# Side-chain replacements in a minibinder against a DUF1805 protein

The target is a DUF1805 domain-containing protein from Anaeramoeba flamelloides.

Target sequence: MSIKKYVYEKIDLKLPLLIIKAKNGLLGCGYLNIETFNKTGESCAIVSGVSTHESMFEALVKFVSKAAQEKGVEKGMTGLEALELMNL

Starting binder sequence: NVLSDLEADAVFSSGLGSAKMVRELRRLLAFYRREVREVRDSGGPDADAEIADLKANFRRVVRRKGRKYGNEEFAARVIALA

A model of the two together, with the target as the first chain:
Amino acid sequence: MSIKKYVYEKIDLKLPLLIIKAKNGLLGCGYLNIETFNKTGESCAIVSGVSTHESMFEALVKFVSKAAQEKGVEKGMTGLEALELMNL
Amino acid sequence: NVLSDLEADAVFSSGLGSAKMVRELRRLLAFYRREVREVRDSGGPDADAEIADLKANFRRVVRRKGRKYGNEEFAARVIALA
């Protein structure tokens, strides 16, 4: 599965490290620390408990960087909703 | 707790929302309740403010879904559970 406007990254570790990149931000998995993106000024939303990029679209956002908040991304959105806001 | 679970079940079983909207909002309410519980369990000095922020965030997301589905009445019923 893929939605063509996003760029997908996966690294096979004990659990997969998963990233979906939008035009102006990214959706990441639980390996990522939101405070790192607050320091860089990047728009990031983090979902947890995911094992595939497809599952990230339906997962609920647990952490939101400050830059992503400014784009309207909120905790509790689906990953897809967050990606759409960060692709504007 | 059991009483808040029964109240939530009554709202979600009311027939006011589509199956898809009910599924999404049940999941969102459960998520919100877990986030609140985590803040309470950590017991930090800012817990009350953090819970207020979580509540406000939950209400905004539910309202957005109400607009998306064209069903602001059902969204309002779910907001009242928080």
């Amino acid at each position: 599965m893929s939605i063509k406007k996003y760029v997908y990254e996966k690294i096979d570790l004990k659990l997969p490290l998963l990233i979906i990149k939008a035009k102006n931000g990214l959706l990441g998995c639980g390996y990522l620390n939101i405070e790192t993106f607050n320091k860089t000024g990047e728009s990031c939303a983090i979902v947890s408990g995911v094992s595939t990029h497809e599952s990230m679209f339906e997962a609920l956002v647990k952490f939101v960087s400050k830059a992503a908040q400014e784009k309207g991304v909120e905790k509790g959105m689906t990953g897809l909703e967050a990606l759409e806001l960060m692709n504007l | 707790n059991v009483l808040s679970d029964l109240e939530a079940d009554a709202v979600f079983s009311s027939g006011l929302g589509s199956a898809k909207m009910v599924r999404e909002l049940r999941r969102l309410l459960a998520f919100y309740r877990r986030e609140v519980r985590e803040v309470r369990d950590s017991g930090g000095p800012d817990a009350d403010a953090e819970i207020a922020d979580l509540k406000a965030n939950f209400r905004r997301v539910v309202r957005r879904k109400g607009r998306k589905y064209g069903n602001e009445e059902f969204a309002a019923r779910v907001i009242a559970l928080a």

Every structure and outcome here reflects a computed prediction of the interface, and none comes from a laboratory measurement.

1. What does F31H, a change from phenyl to imidazole in the binder's second helix, do to the starting design? Predicted affinity falls sharply. In the starting design, our first baseline, binder Phe31 rests against the target's Leu60, Lys62, Lys75 and Gly76. With histidine there, the binder cannot be placed reliably. A smaller, more polar ring probably suits this patch of nonpolar side-chain atoms and glycine backbone less well.

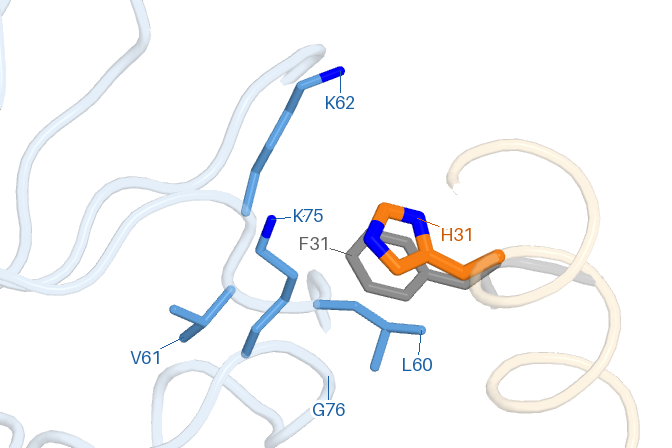
F31H is overlaid on the baseline pose near target Leu60, Val61, Lys62, Lys75 and Gly76, with the old side chain gray, the new one orange and target residues blue. Each close-up shows one of several predicted models, with close polar atoms joined by dashes; a bond that most other predictions lack is treated as absent in the text.

2. How does the binder fare with a larger ring and a swap of basic residues, F31W/R67K? It underperforms in silico by a wide margin, and its position on the target becomes uncertain. Binder Arg67, in the third helix, has no lasting target contact to lose, and lysine keeps its charge. Suspicion therefore falls on the bulky tryptophan replacing Phe31, although this step cannot separate the two replacements.

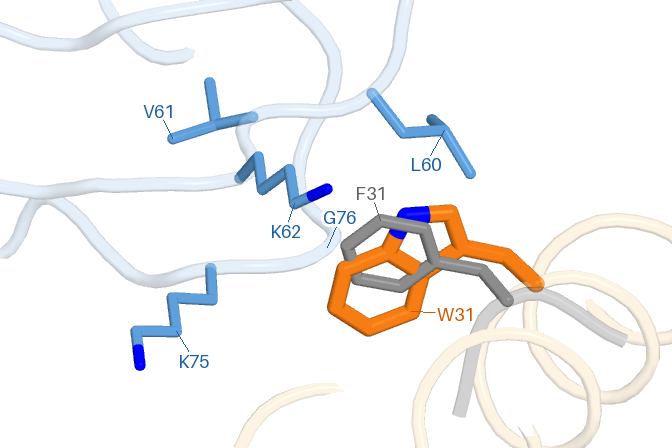
F31W is shown with target Leu60, Val61, Lys62, Lys75 and Gly76.

3. What follows from N57E/V61A, both in the binder's third helix? The variant is a far poorer predicted binder, with no dependable docking arrangement. In the baseline, binder Asn57 lies against target Lys75 and hydrogen-bonds to its backbone, while binder Val61 leans on target Glu74. Glutamate would bring negative charge near Glu74, and alanine would offer less nonpolar surface. Either could be responsible.

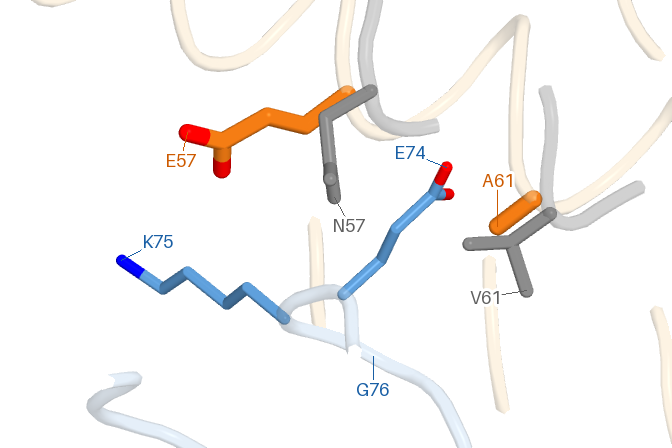
N57E/V61A is shown with target Glu74, Lys75 and Gly76.

4. And if binder position 57 alone is replaced, by N57S? This design outperforms the baseline in silico. The asparagine's contacts with target Lys75 give way to a hydrogen bond between Ser57 and target Glu74. Binder Glu35 also loses its salt bridge to Lys75, and binder Leu54 eases away from that lysine. A short hydroxyl side chain may fit this target loop more comfortably, enough to outweigh those losses. N57S is carried into the new baseline.

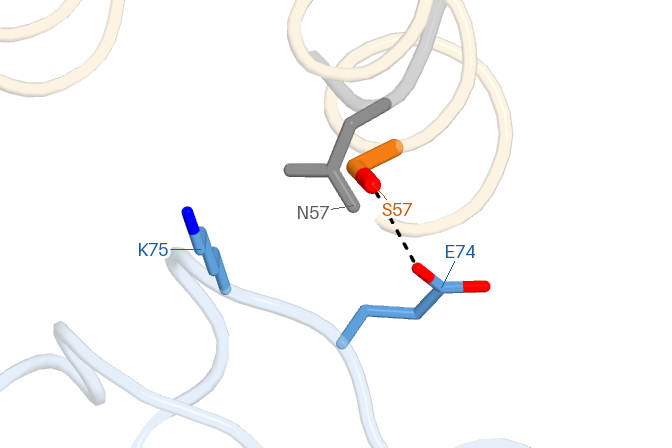
N57S is shown with target Glu74 and Lys75.

5. Do the charge-preserving replacements K20R/E73D make a difference? Predicted affinity is essentially unchanged. Binder position 20, in the second helix, and position 73, in the fourth, make no persistent contact with the target before or after. Conservative changes away from the interface plausibly leave little to respond to, and the baseline is kept.

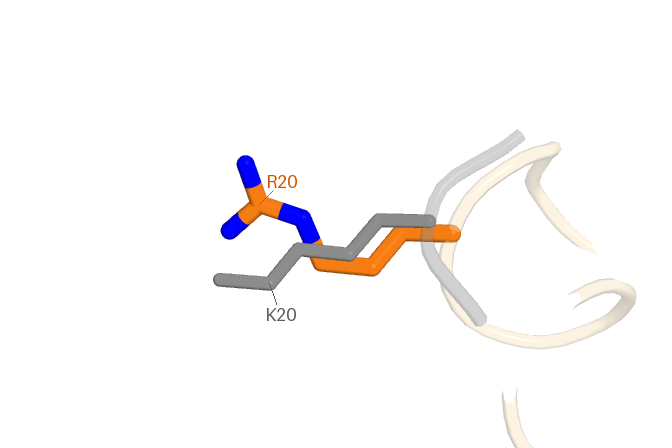
K20R is shown, with no target residue near enough to draw.

6. What happens when E35A trims an acidic side chain in the binder's second helix? The result is greatly inferior by the score. Baseline Glu35 forms a salt bridge with Lys62 on a target strand, and with alanine in its place the prediction settles on no reliable complex. Because this is the only replacement, the loss belongs to position 35. The charge pair probably helps fix the helix against the target.

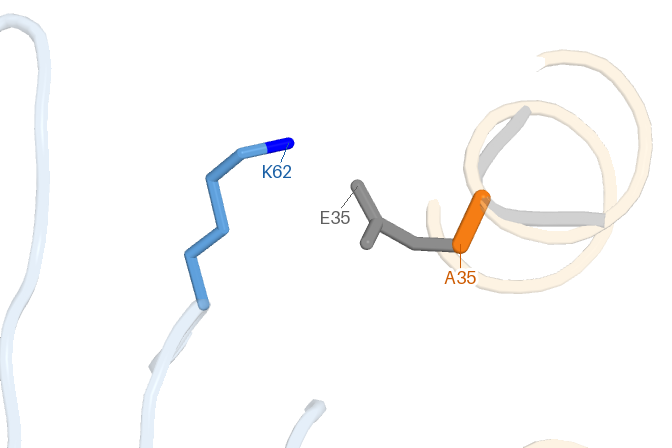
E35A is overlaid on the baseline pose beside target Lys62.

7. How does F31W behave by itself, on the baseline that carries Ser57? It is a much poorer predicted binder. Trp31 meets the target's Leu60, Lys75 and Gly76, just as Phe31 does in this baseline, and binder Asp53 even gains a salt bridge to Lys75. These contacts do not account for the drop. The larger indole may fit the same surface less well, since touching the same neighbours does not guarantee matching their shape.

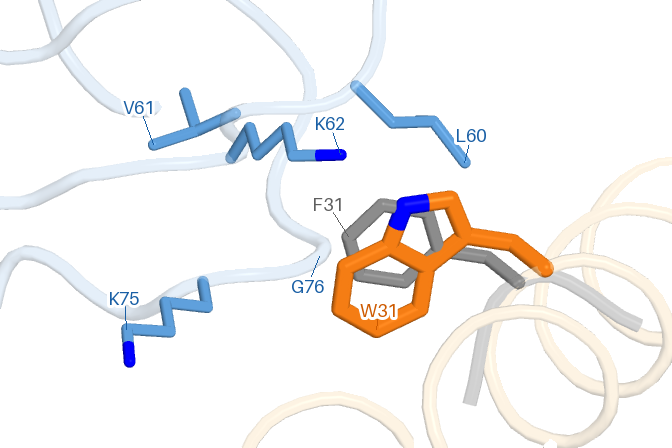
F31W is shown with target Leu60, Val61, Lys62, Lys75 and Gly76.

8. What comes of exchanging two charged residues for nonpolar ones in E35F/R64A? Predicted affinity falls steeply, and the binding arrangement is left unresolved. Phenylalanine cannot reproduce the salt bridge from binder Glu35 to target Lys62. Alanine lacks the long chain that binder Arg64 lays against target Leu85 in this baseline. Step 6 suggests that losing Glu35 could be enough, so the cost of R64A remains unknown.

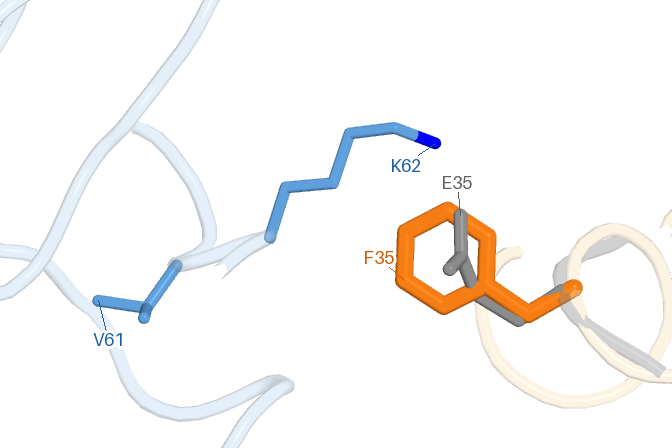
E35F is overlaid on the baseline pose near target Val61 and Lys62.

9. What if a leucine and a phenylalanine trade places, as in F31L/L54F? The variant underperforms badly in silico and finds no trustworthy position on the target. Leucine keeps binder position 31 hydrophobic but gives up the flat ring that covers target Leu60, Lys75 and Gly76. Binder Leu54, in the third helix, only grazes Lys75, and a ring there might crowd its surroundings. The two effects cannot be disentangled.

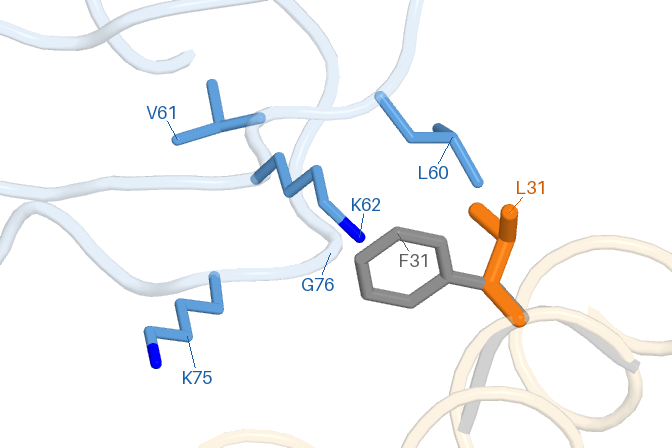
F31L is overlaid on the baseline pose among target Leu60, Val61, Lys62, Lys75 and Gly76.

10. How does an acid do at binder position 31, with F31E? It is far inferior by the score, and the complex is no longer predicted with confidence. Target Lys62 and Lys75 are close by, so a negative charge might seem attractive. Yet glutamate removes the ring that lies over target Leu60, Lys75 and Gly76, and its carboxylate is costly to shield from water. The site appears to favor nonpolar coverage over another charge.

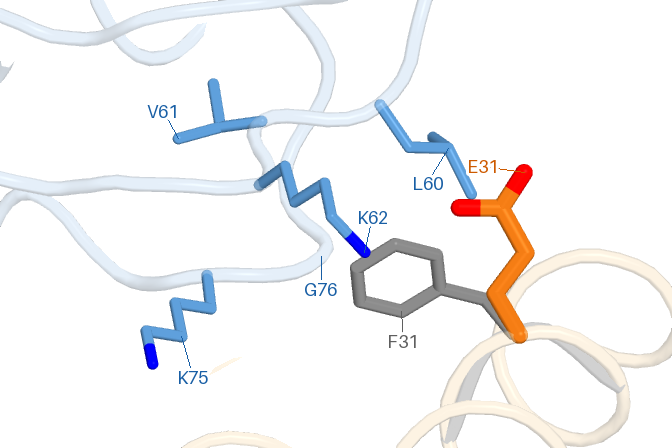
F31E is overlaid on the baseline pose among target Leu60, Val61, Lys62, Lys75 and Gly76.

11. What is the effect of lengthening one side chain and shortening another with D9E/L28V? The design is a better predicted binder. Binder position 9, in the first helix, stays clear of the target. In the second helix, Leu28 rests on target Gly76, whereas Val28 only brushes it. The smaller residue may let the helix settle differently, as binder Phe31 now also reaches target Val61 and Lys62. Alternatively, glutamate may support the first helix better than aspartate does. Neither replacement is tested alone, and both join N57S in the baseline.

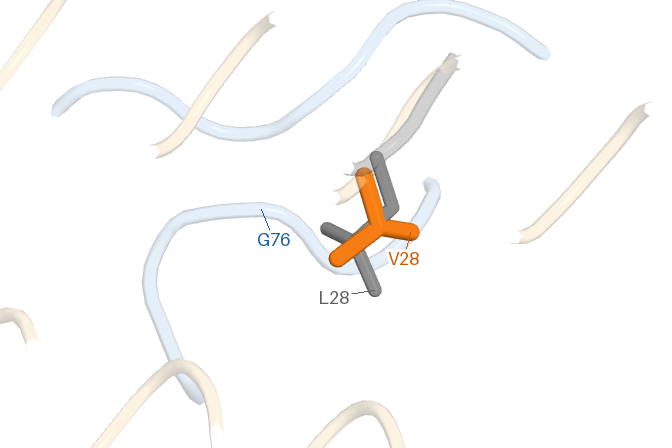
L28V is shown with target Gly76.

12. Where does R27V/V61L leave the design? Predicted affinity stays about level. Binder Val27 still touches target Leu60 but lacks the arginine's hydrogen bond to the backbone of target Glu58. Binder Leu61 keeps the valine's contacts with target Glu74, Gly76 and Met77. Elsewhere, binder Lys68 gains a salt bridge to target Glu81, binder Glu24 comes close to that same negative charge, and binder Phe31 loses touch with target Val61 and Lys62. Gains and losses may roughly cancel, and the baseline is retained.

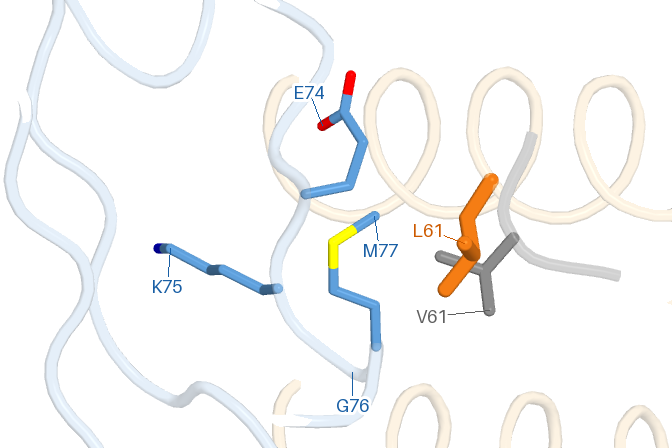
V61L is shown with target Glu74, Lys75, Gly76 and Met77.

13. What does E7R/G17A do, with a charge reversal in the binder's first helix and an added methyl group in a loop? The variant underperforms the baseline in silico. Neither position holds a stable contact with the target in either design, so direct contacts offer no explanation. Arginine could upset the binder's charge balance, or alanine could restrict a loop that relies on glycine's flexibility. Both ideas are conjecture.

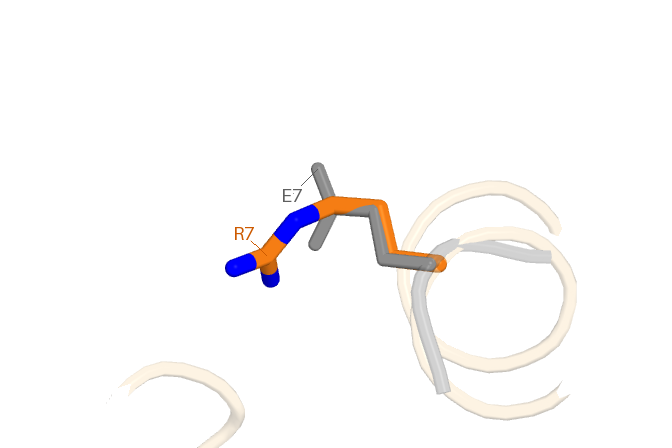
E7R is shown, with no target residue within drawing range.

14. Does L3E, near the start of the binder's first helix, shift the prediction? The two designs are about equal by the score. Neither leucine nor glutamate engages the target from here. Even a switch from hydrophobic to charged seems tolerable at this position away from the interface, but it brings no clear gain and is not carried forward.

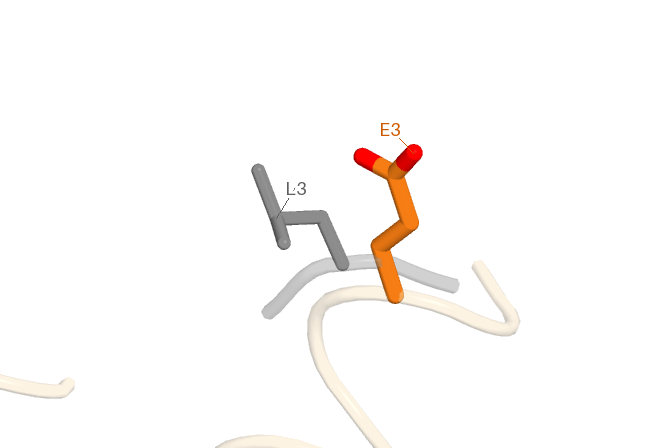
L3E is shown, with no target residue close enough to include.

15. How does F31L/V61W fare, shrinking one hydrophobic side chain while enlarging another? Predicted affinity falls a long way, and the binder's placement becomes doubtful. In the baseline, binder Phe31 spans target Leu60, Val61, Lys62, Lys75 and Gly76, while binder Val61 sits against target Glu74, Gly76 and Met77. Leucine may cover the first patch incompletely, and tryptophan may be too large for the second. As in step 9, F31L has a partner, so its own share is uncertain.

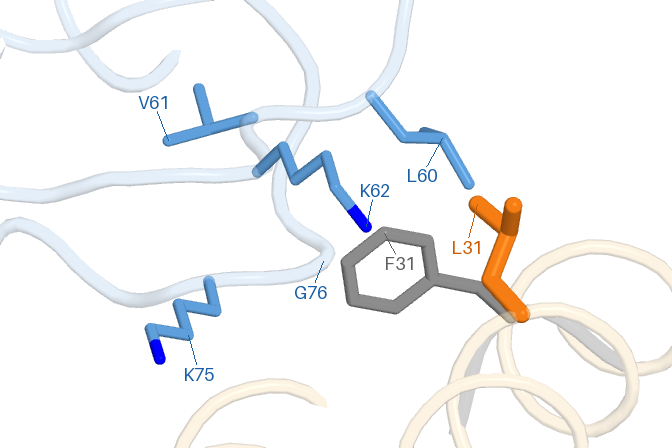
F31L is overlaid on the baseline pose among target Leu60, Val61, Lys62, Lys75 and Gly76.

16. What happens when K68L removes a positive charge from the binder's third helix? The design is a far poorer predicted binder. Baseline Lys68 has no consistent target contact, and Leu68 merely skims target Glu81, but the interface shifts elsewhere. Binder Tyr32 gains a hydrogen bond to the backbone of target Lys75 and contact with Gly76, and binder Glu35 lies closer against target Lys62. Meanwhile binder Arg27 leaves target Leu60, binder Phe31 leaves target Val61, and binder Ser57 loses its hydrogen bond to target Glu74. Lys68 pairs with Glu81 in the starting design and in step 12, so its charge may help orient the binder even without a fixed salt bridge.

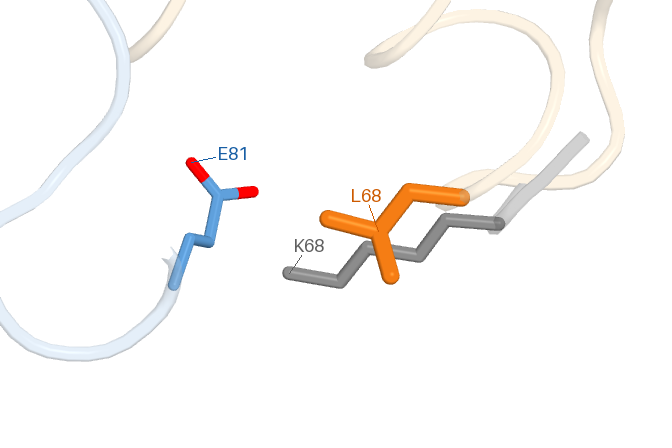
K68L is shown with target Glu81.

17. What results from placing arginine at two binder positions, E7R/K20R? The variant is inferior by the score. Both positions remain out of steady contact with the target, so the interface again supplies no direct reason. E7R is common to this decline and that of step 13, while K20R belongs to the neutral pair in step 5. The charge reversal at position 7 is thus the likelier cause, though it is never tested alone.

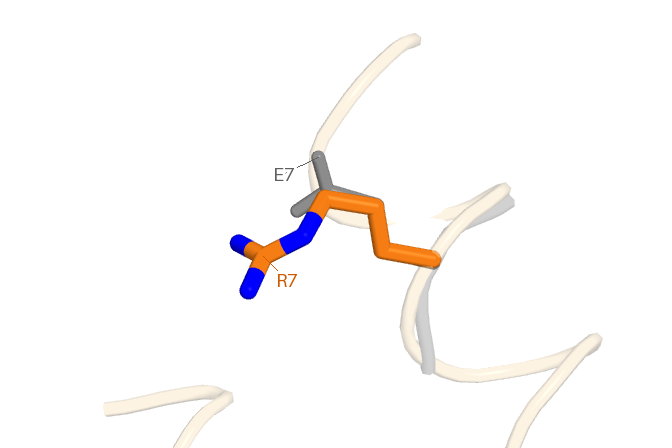
E7R is shown, with no target residue near enough to draw.

18. How does F31H perform now that the baseline carries Glu9, Val28 and Ser57? It underperforms heavily in silico. Replacing the phenyl ring that covers target Leu60, Val61, Lys62, Lys75 and Gly76 leaves the binder without a reliable placement, as in step 1. The same result on two backgrounds suggests that being aromatic is not sufficient here, and that the ring's size and nonpolar character matter too.

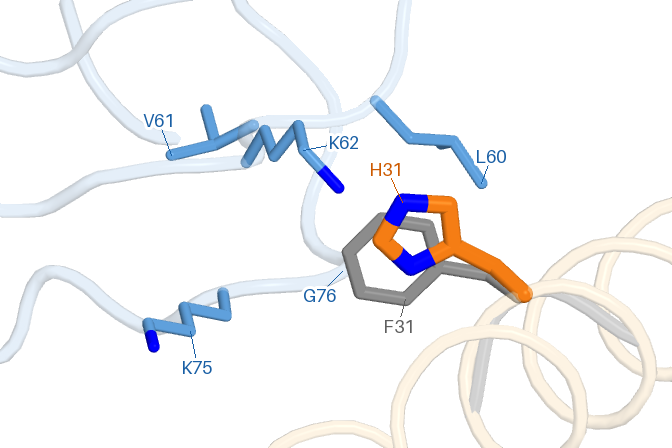
F31H is overlaid on the baseline pose among target Leu60, Val61, Lys62, Lys75 and Gly76.

19. What does R60W do in the binder's third helix? Predicted affinity falls markedly, and no convincing complex emerges. Baseline Arg60 both lies along target Glu74 and forms a salt bridge with it. Tryptophan offers a broad surface, but has neither the positive charge nor the flexible reach of arginine. Losing that pairing, perhaps together with crowding at the target loop, is the likely explanation.

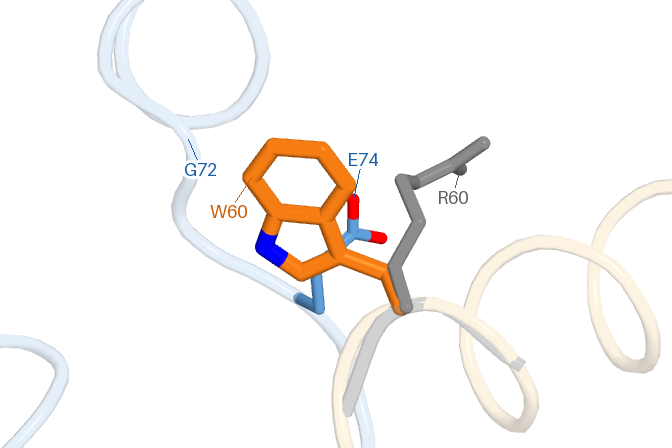
R60W is overlaid on the baseline pose near target Gly72 and Glu74.

The best design overall is the baseline reached in step 11, which differs from the start by D9E/L28V/N57S. It outperforms the starting design in silico, and its interface is predicted with confidence.

Final binder sequence: NVLSDLEAEAVFSSGLGSAKMVRELRRVLAFYRREVREVRDSGGPDADAEIADLKASFRRVVRRKGRKYGNEEFAARVIALA

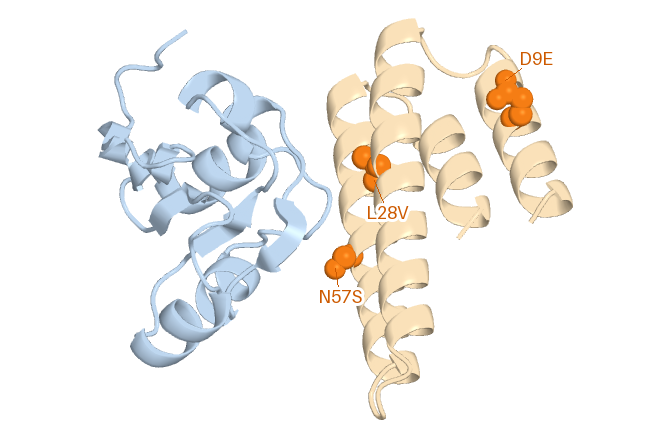
The whole final complex is shown with the target pale blue, the binder pale orange and the side chains that differ from the start as orange spheres.

What does this target want from a binder? The predictions favor a nonpolar center flanked by matched charges, presented by the binder's second and third helices. At the center, binder position 31 does best as phenylalanine, lying across target Leu60, Val61, Lys62, Lys75 and Gly76. Binder position 61 appears to suit a modest aliphatic side chain, valine or perhaps leucine, against target Glu74, Gly76 and Met77. Valine at binder position 28 is favored in combination with Glu9.

Around that center, the predictions favor an acid at binder position 35 facing target Lys62, which binder Glu38 also pairs with. Target Glu74 is best served by binder Arg60 and the small hydrogen-bond donor Ser57. Near target Glu81, positive charge is preferred: binder Lys65 makes the salt bridge, and Lys68 is worth keeping. Binder Arg64 against target Leu85, and binder Arg27 against target Glu58 and Leu60, complete the interface, though neither is shown to be essential.

The predictions disfavor histidine, tryptophan or glutamate at binder position 31, and leucine there fares poorly in both pairs tried. They also argue against exchanging the charges at binder positions 35, 60 and 68 for nonpolar side chains and, less certainly, against reversing the charge of binder Glu7.